The target is a bacterial GP-PDE domain-containing protein, a member of the glycerophosphodiester phosphodiesterase family. Its site is a largely helical surface, where nonpolar side chains lie among arginines and neighboring loops.

Target sequence: MLPAHFNRTGRPLLWAHRGASAEAPENTLAAFSLALAQDADGVELDAQRCASGEVVVVHDESLARTTGLGTLVTDAPYSVIRTLDAGAWKSARFRGERIPLLAETLEAFPRLVNVELKCDRADDRGLTAEVVRVVHAARAQDRVLLSSFNLGCLWRARSMAPAIPRALLFEAEQRWILRSALAPLLGARAMHPERVLATPERVSRWHKRGYSVACWTVDDPEVAARLHGSGVNGIFTNVPALMRARWPAPP

The starting binder is an 88-residue minibinder with three helices: GRRRRDGDGDLTREEELRLMADILYRLARLDREEGLPSSIQERAARRVERRLERPSDDDELEDFYDELHDDLAREVEELRRELAAAAR

Structure prediction before any mutation:
Amino acid sequence: MLPAHFNRTGRPLLWAHRGASAEAPENTLAAFSLALAQDADGVELDAQRCASGEVVVVHDESLARTTGLGTLVTDAPYSVIRTLDAGAWKSARFRGERIPLLAETLEAFPRLVNVELKCDRADDRGLTAEVVRVVHAARAQDRVLLSSFNLGCLWRARSMAPAIPRALLFEAEQRWILRSALAPLLGARAMHPERVLATPERVSRWHKRGYSVACWTVDDPEVAARLHGSGVNGIFTNVPALMRARWPAPP
Amino acid sequence: GRRRRDGDGDLTREEELRLMADILYRLARLDREEGLPSSIQERAARRVERRLERPSDDDELEDFYDELHDDLAREVEELRRELAAAAR
């Protein structure tokens, strides 16, 4: 289970997936600011380490989709990344939004932050160490959750910052029980399955073993209601305003 | 969105167990490189390798993973208590 101070209301946590990303450009300060205004309990964001070593907030391995630059994040220095427009791809009203640093995001967003450690290899290229350093420098360790599909990243995070809770991500194509078996080695506190994996039986089994459960990505209030009935402790959504209005709704 | 994924949903039972053993040895190597105890991961990896020596159906494999989870949880807690006692 997550630390008790992460959920003082007892209602399921509402995580804004890359911020309020249905309305604002994903993984930008604008999307995080909108998520706060829409009363999300926290934001989920994607952390990567760029060529010059800074931790930037961006989902794709390439900068192409959100900025037009066909370079990998890991090949681009921050001096280049900081010049890119990361908002206009979504809408002209967001022209001038930047790819933020993780440090800037932690400073600007005051609530819970779920940092996904993005790594495309077994070697994380110092991502986990630098994320931990940034979180501590921001004094944000009591409101940060680290998540990953990459077991090596979670292992490093446990070694470097055992007090920061960790969550294990699962895709529908992954064998959930194989990865779940390793959760004790990671000291994991939470299971973050793709929503189709969160059957009532699996949620109950994870709860019995002491895990919090949150599902991604849930943008349909009827699906959210079914997952609430299955006992999930939270959801990740692109539409926090809609979900806050409708979830948790009485069944 | 992600182009690179662990596509273990297509794996045979044998391939799943091999993947599990490889992960456990990799985690053990990470700890050894930092001078940390790695015996829990190494024992678990050898247990998985022994399981490879016999055929399993899906139910038997799920039972094995469930037992492994609970055994790992106990072993990790025991190590934590031993380290805490030694620090006193």

All structures and outcomes here are computed, and no measured affinity backs any statement about binding. Each design makes one or more swaps in the working design, the best binder so far, and is compared with it.

The first design combines Arg2Met, Asp6Leu and Asp31Ile. In the binder's opening loop, Arg2 has no steady partner and Asp6 forms a salt bridge with the target's Arg179, while Asp31 in helix 1 packs against and hydrogen-bonds to the target's Trp155. The result is a poorer predicted binder, and the start remains the working design. In a shifted pose, Met2 reaches the target's His17, Glu44, Leu169, Trp216 and Phe236, but Leu6 finds no partner and Ile31 keeps only the packing. The binder's Leu30 and Gln41 also leave Trp155. These losses may outweigh what the methionine gains, though no single swap can be blamed.

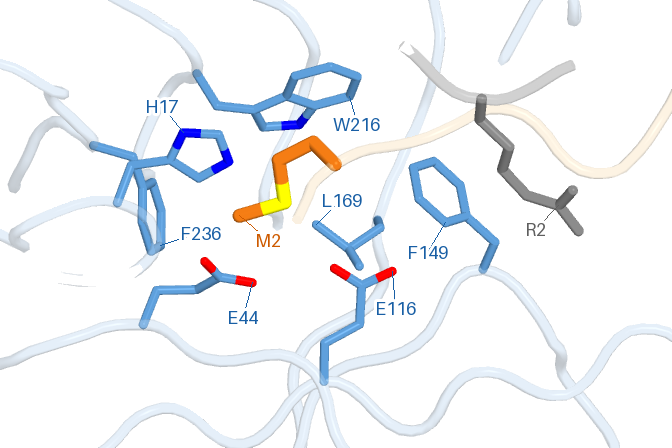
Arg2Met near the target's His17, Glu44, Trp216 and Phe236, with the old binder laid onto the new pose; the old side chain is gray, the new one orange and the target's residues blue. The close-ups each come from a single predicted structure, whose polar contacts are dashed; the description keeps to bonds found in a majority of the models.

Arg26Ser shortens a helix 1 residue that only grazes the target's Ala122. The design ranks about level and is set aside. Ser26 makes no steady contact, and the binder's Arg2 settles against the target's Phe149. The arginine at position 26 apparently contributes little.

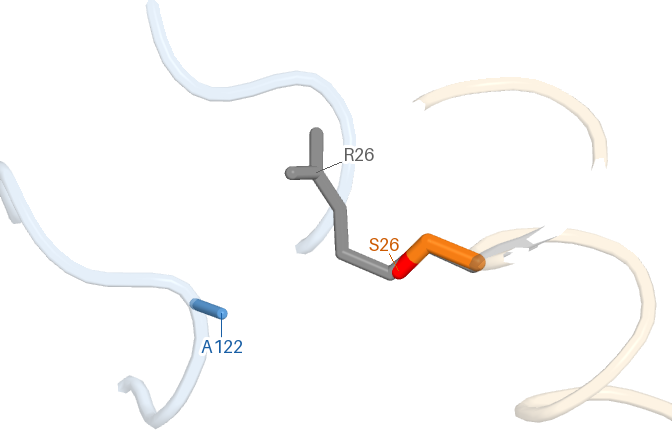
Arg26Ser beside the target's Ala122.

Next come Asp31Val, Glu62Lys and Val76Ile together. Asp31 hydrogen-bonds to the target's Trp155, and in helix 3, Glu62 and Val76 rest on the target's Ile177 and Leu185, respectively. This design ranks far lower and is dropped. No reliable pose emerges, so there are no new contacts to interpret. Removing a hydrogen-bonding group, reversing a charge near an arginine-rich surface and enlarging a packed side chain could each contribute.

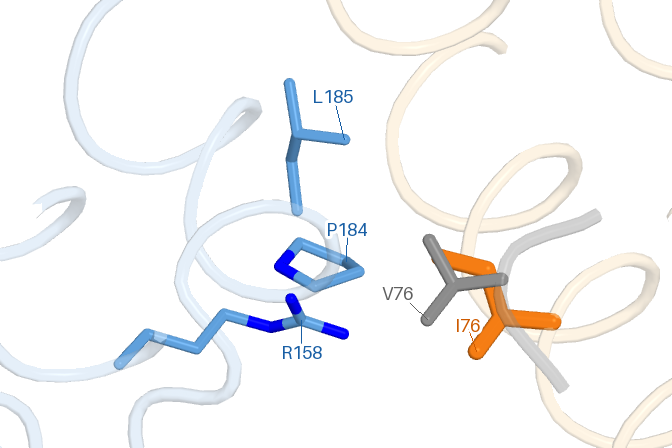
Val76Ile with the target's Arg158, Pro184 and Leu185.

Arg5Glu reverses a charge in the binder's opening loop, at a residue with no lasting target contact. Predicted binding is essentially unchanged, and the swap is not kept. Glu5 is just as unengaged, which probably explains the indifference to charge, although the binder's Glu16 loses its packing against the target's Arg175.

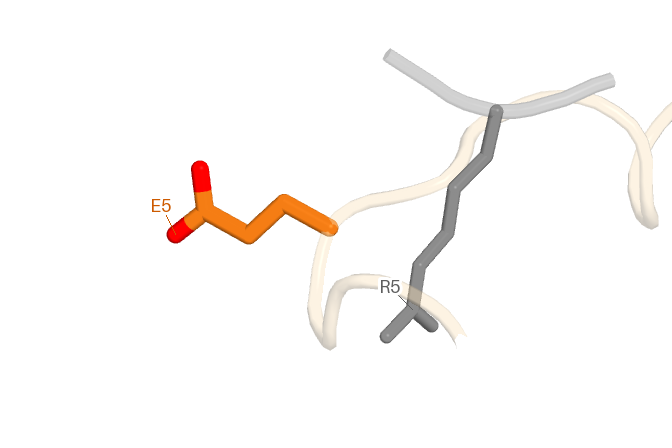
Arg5Glu, with the old binder laid onto the new pose and no target residue near enough to draw.

Glu34Ala trims a helix 1 side chain that just brushes the target's Ser159. This is a better predicted binder, and it becomes the working design. Ala34 has no steady contact of its own, but the pose shifts. The binder's Glu62 gains a salt bridge to the target's Arg205, and its Leu72 meets the target's Leu182, while its Glu16 and Gln41 lose packing on the target's Arg175 and Trp155. Alanine favors helices, and removing a marginal charged group may let the binder seat differently, but the contacts do not settle the cause.

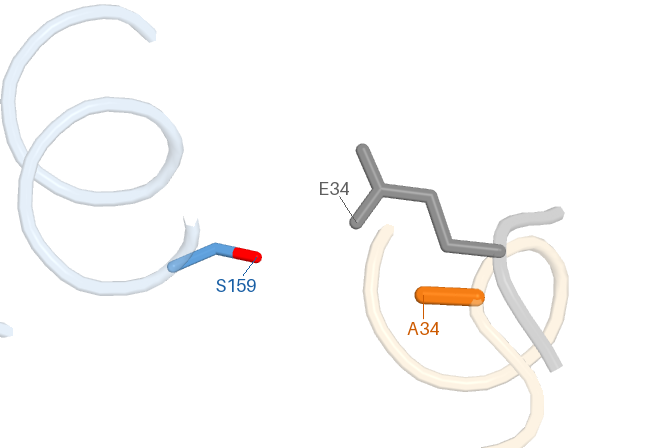
Glu34Ala next to the target's Ser159.

In helix 3, Asp66Glu lengthens an acid that has a salt bridge and a backbone hydrogen bond with the target's Arg209. The ranking hardly moves, so Asp66 stays. Glu66 keeps both interactions and also reaches the target's Arg205, and the binder's Asp6 pairs with the target's Arg179. Meanwhile the binder's Glu62 gives up Arg205, and its Leu72 and Val76 lose contact with the target's Leu182 and Leu185. The gains and losses seem to cancel.

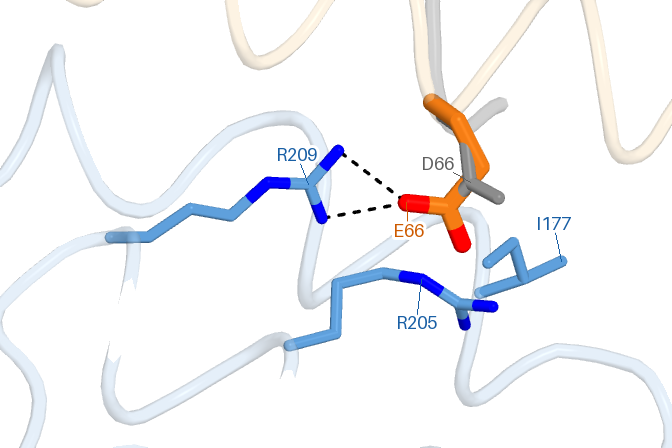
Asp66Glu with the target's Ile177, Arg205 and Arg209.

The following design carries Arg5Gly, Met20Val and Leu27Trp. Arg5 has no steady partner, while in helix 1, Met20 lies on the target's Leu178 and Leu182, and Leu27 on the target's Trp155. It ranks higher, and all three swaps join Ala34 in the working design. Gly5 remains free and Val20 keeps the methionine's partners. Trp27 holds on to Trp155 and spreads across the target's Leu151, Leu182, Leu185 and Leu186. Elsewhere, the binder's Glu16 regains packing on the target's Arg175, its Ile23 leaves Leu151, its Leu30 leaves Trp155, and its Asp31 loses the hydrogen bond. A broad indole ring covering a leucine-rich patch is the likeliest source of the gain, although this design does not separate the swaps.

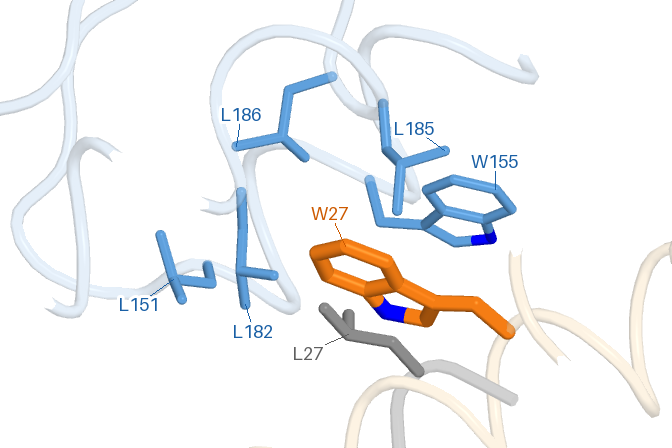
Leu27Trp among the target's Leu151, Trp155, Leu182, Leu185 and Leu186.

His69Phe alters a helix 3 residue that nestles against the target's Ala181, Pro184, Arg209 and Tyr211 and hydrogen-bonds to that tyrosine. The design is a much poorer predicted binder, and histidine is retained. Phe69 touches the same residues, but its ring has no nitrogen with which to make the hydrogen bond. Since the swap comes alone, the result suggests that this spot needs a polar partner for Tyr211 as well as a ring. The larger size of phenylalanine may also matter.

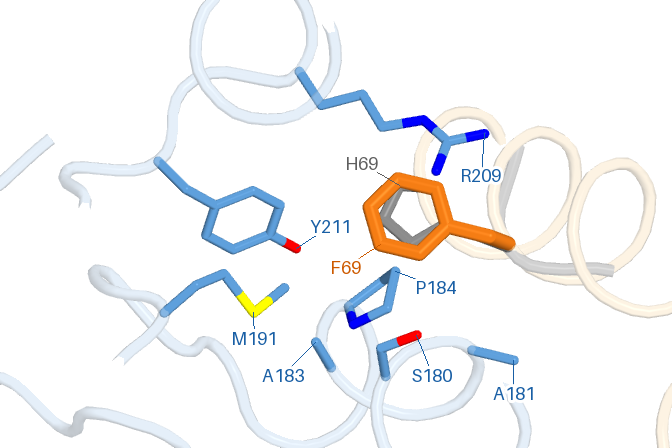
His69Phe with the target's Ala181, Pro184, Arg209 and Tyr211.

Asp31Ser returns to helix 1, where the aspartate now only packs against the target's Trp155. There is no appreciable change in rank, and the working design stands. Ser31 scarcely reaches Trp155, and the binder's Gly1 picks up backbone hydrogen bonds to the target's His17 and Glu44. With the binder's Trp27 already covering Trp155, position 31 may have little left to add.

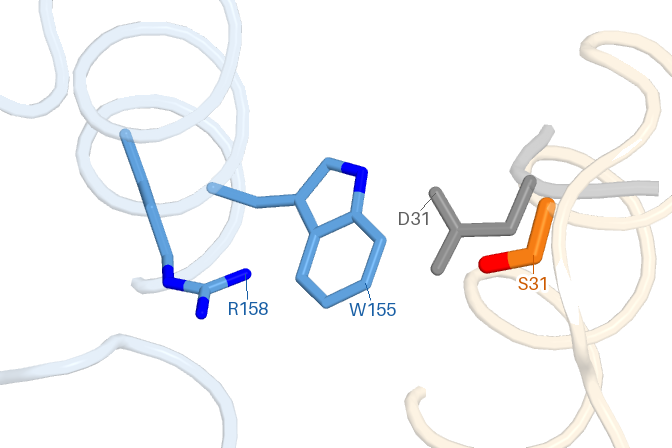
Asp31Ser near the target's Trp155 and Arg158.

Another design groups Leu36Lys, Tyr65Phe and Asp66Glu. Leu36 is a loop residue without a steady target contact. In helix 3, Tyr65 sits on the target's Leu178 and Ala181, and Asp66 pairs with the target's Arg209. It is a comparable predicted binder, and none of the swaps is adopted. Lys36 stays unengaged, Phe65 keeps the tyrosine's partners, and both Phe65 and Glu66 touch the target's Ile177. Glu66 also forms salt bridges with the target's Arg205 and Arg209, plus a backbone hydrogen bond to the latter. The tyrosine hydroxyl looks dispensable, at least in this combination.

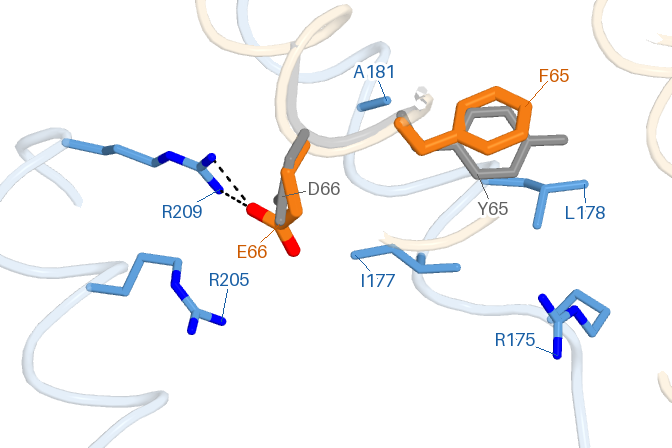
Asp66Glu and Tyr65Phe with the target's Ile177, Leu178, Ala181, Arg205 and Arg209.

Arg26Phe, Trp27Leu and Asp66Glu are then made together. The binder's Arg26 lies near the like-charged Arg156 of the target, its Trp27 spans the target's Trp155 and surrounding leucines, and its Asp66 pairs with the target's Arg209. The combination ranks lower and is discarded. The pose shifts, with Phe26 skimming the target's Gly152, Leu27 touching only Trp155, and Glu66 engaging the target's Arg205 and Arg209. The binder's Leu30, Asp31 and Ala34 make new contacts with Trp155, but its Val20 leaves the target's Leu182. Because Asp66Glu was neutral in an earlier design, lost coverage of the leucines is a plausible cause, though Phe26 may share the responsibility.

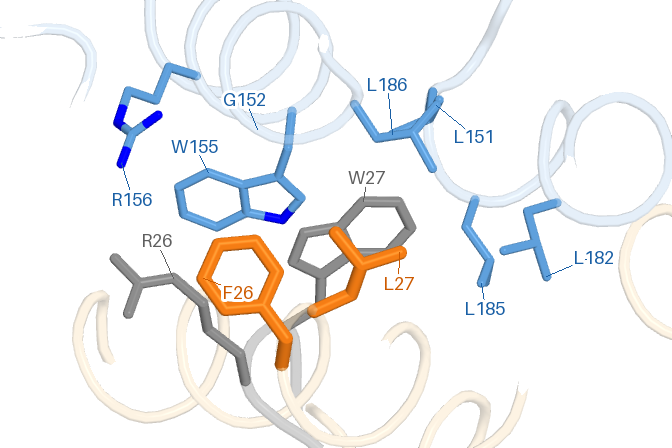
Trp27Leu and Arg26Phe with the target's Leu151, Gly152, Trp155, Arg156, Leu182, Leu185 and Leu186.

Trp27Arg changes only the binder residue lying across the target's Leu151, Trp155, Leu182, Leu185 and Leu186. The design ranks much lower, so Trp27 remains. Arg27 keeps Trp155 but none of the leucines. The binder's Asp31 slips off Trp155, its Gln41 moves there from Leu185, and its Arg3 and Asp8 meet the target's Phe149 and Arg179. This single swap shows that position 27 matters in the predictions, probably because a flexible, charged side chain is a poor cover for a nonpolar patch.

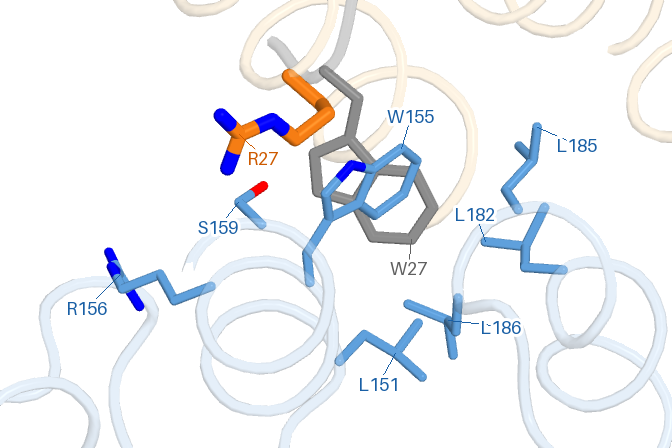
Trp27Arg with the target's Leu151, Trp155, Arg156, Leu182, Leu185 and Leu186.

Arg2Gln, Tyr65Ile and Leu72Lys make up the next design. Arg2 has no steady contact, whereas in helix 3, Tyr65 rests on the target's Leu178 and Ala181, and Leu72 on the target's Pro184 and Leu185. It is a far poorer predicted binder and is not carried forward. The complex cannot be modelled with confidence. Losing the ring at position 65 and putting a charge on a nonpolar surface at position 72 are both reasonable suspects, but their effects cannot be told apart.

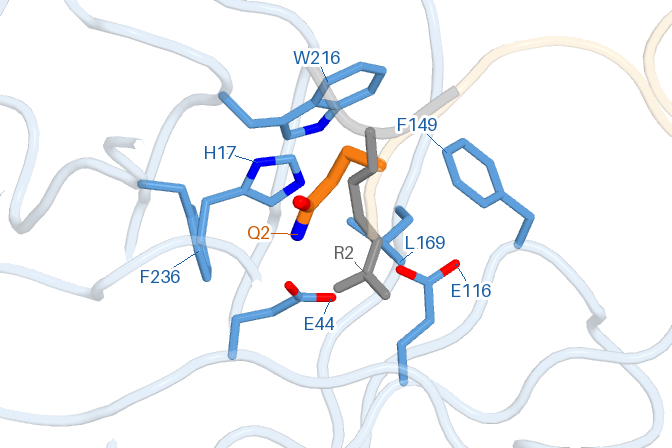
Arg2Gln with the target's His17, Glu44, Phe149, Trp216 and Phe236.

Asp66Glu is now made alone in the Trp27 background, again replacing the aspartate that pairs with the target's Arg209. It ranks on a par with the working design, which is left as it is. Glu66 adds a salt bridge to the target's Arg205 and a backbone hydrogen bond to Arg209. Either acid seems to serve, perhaps because an extra ion pair near solvent barely repays the cost of ordering longer side chains.

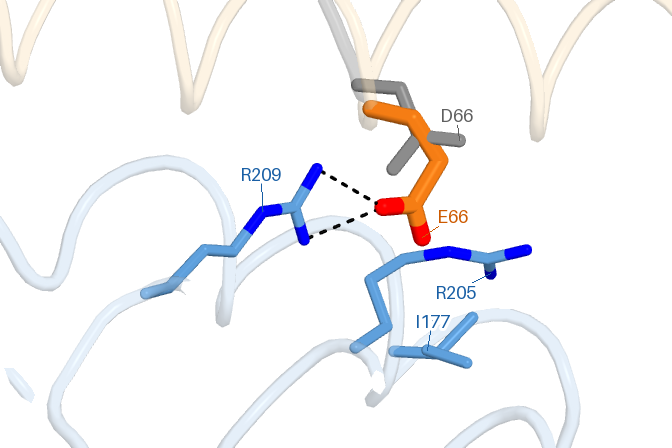
Asp66Glu beside the target's Ile177, Arg205 and Arg209.

In helix 2, Ile40Arg replaces a residue in glancing contact with the target's Leu185. This makes a poorer predicted binder, and Ile40 is kept. Arg40 packs against Leu185 but brings its positive charge close to the target's Arg158. Repulsion between the two may outweigh the closer packing.

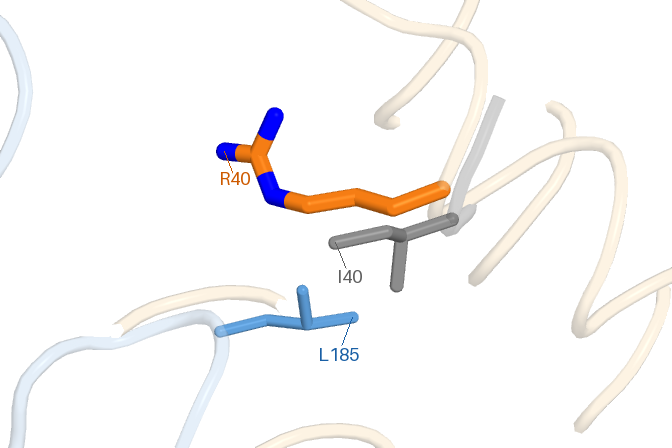
Ile40Arg next to the target's Leu185.

The best design overall carries Arg5Gly, Met20Val, Leu27Trp and Glu34Ala. It is a far better predicted binder than the start, and its interface is modelled with confidence.

Final sequence: GRRRGDGDGDLTREEELRLVADILYRWARLDREAGLPSSIQERAARRVERRLERPSDDDELEDFYDELHDDLAREVEELRRELAAAAR

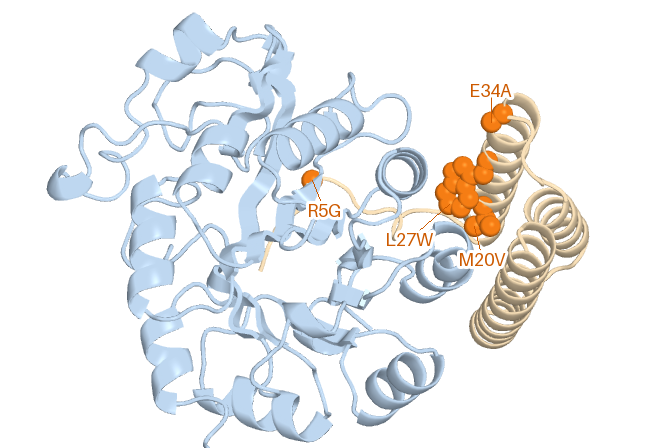
The whole final complex, with the target in pale blue, the binder in pale orange and the side chains that differ from the start as orange spheres.

The predictions favor a binder that covers this target's nonpolar patch and meets the polar groups around it. The clearest preferences are a large aromatic at binder position 27, with tryptophan spanning the target's Trp155 and nearby leucines, and histidine at 69, hydrogen-bonded to the target's Tyr211. The binder's Val20, Leu24, Tyr65, Leu72, Ala73 and Val76 extend the packing over the target's Leu178, Ala181, Leu182, Pro184 and Leu185, though none was changed alone. Phenylalanine appears acceptable at 65, and alanine is preferred to glutamate at 34.

Around the rim, the modelled interface pairs the binder's Glu16 and Asp58 with the target's Arg175, and its Asp66 and Asp70 with the target's Arg209. Glutamate does as well at 66, and the single swaps at binder positions 5, 26 and 31 make little difference. The predictions argue against arginine at 27 or 40 and phenylalanine at 69. More tentatively, they caution against a smaller side chain at 27, and against lysine at 62 or 72, each seen only alongside other swaps.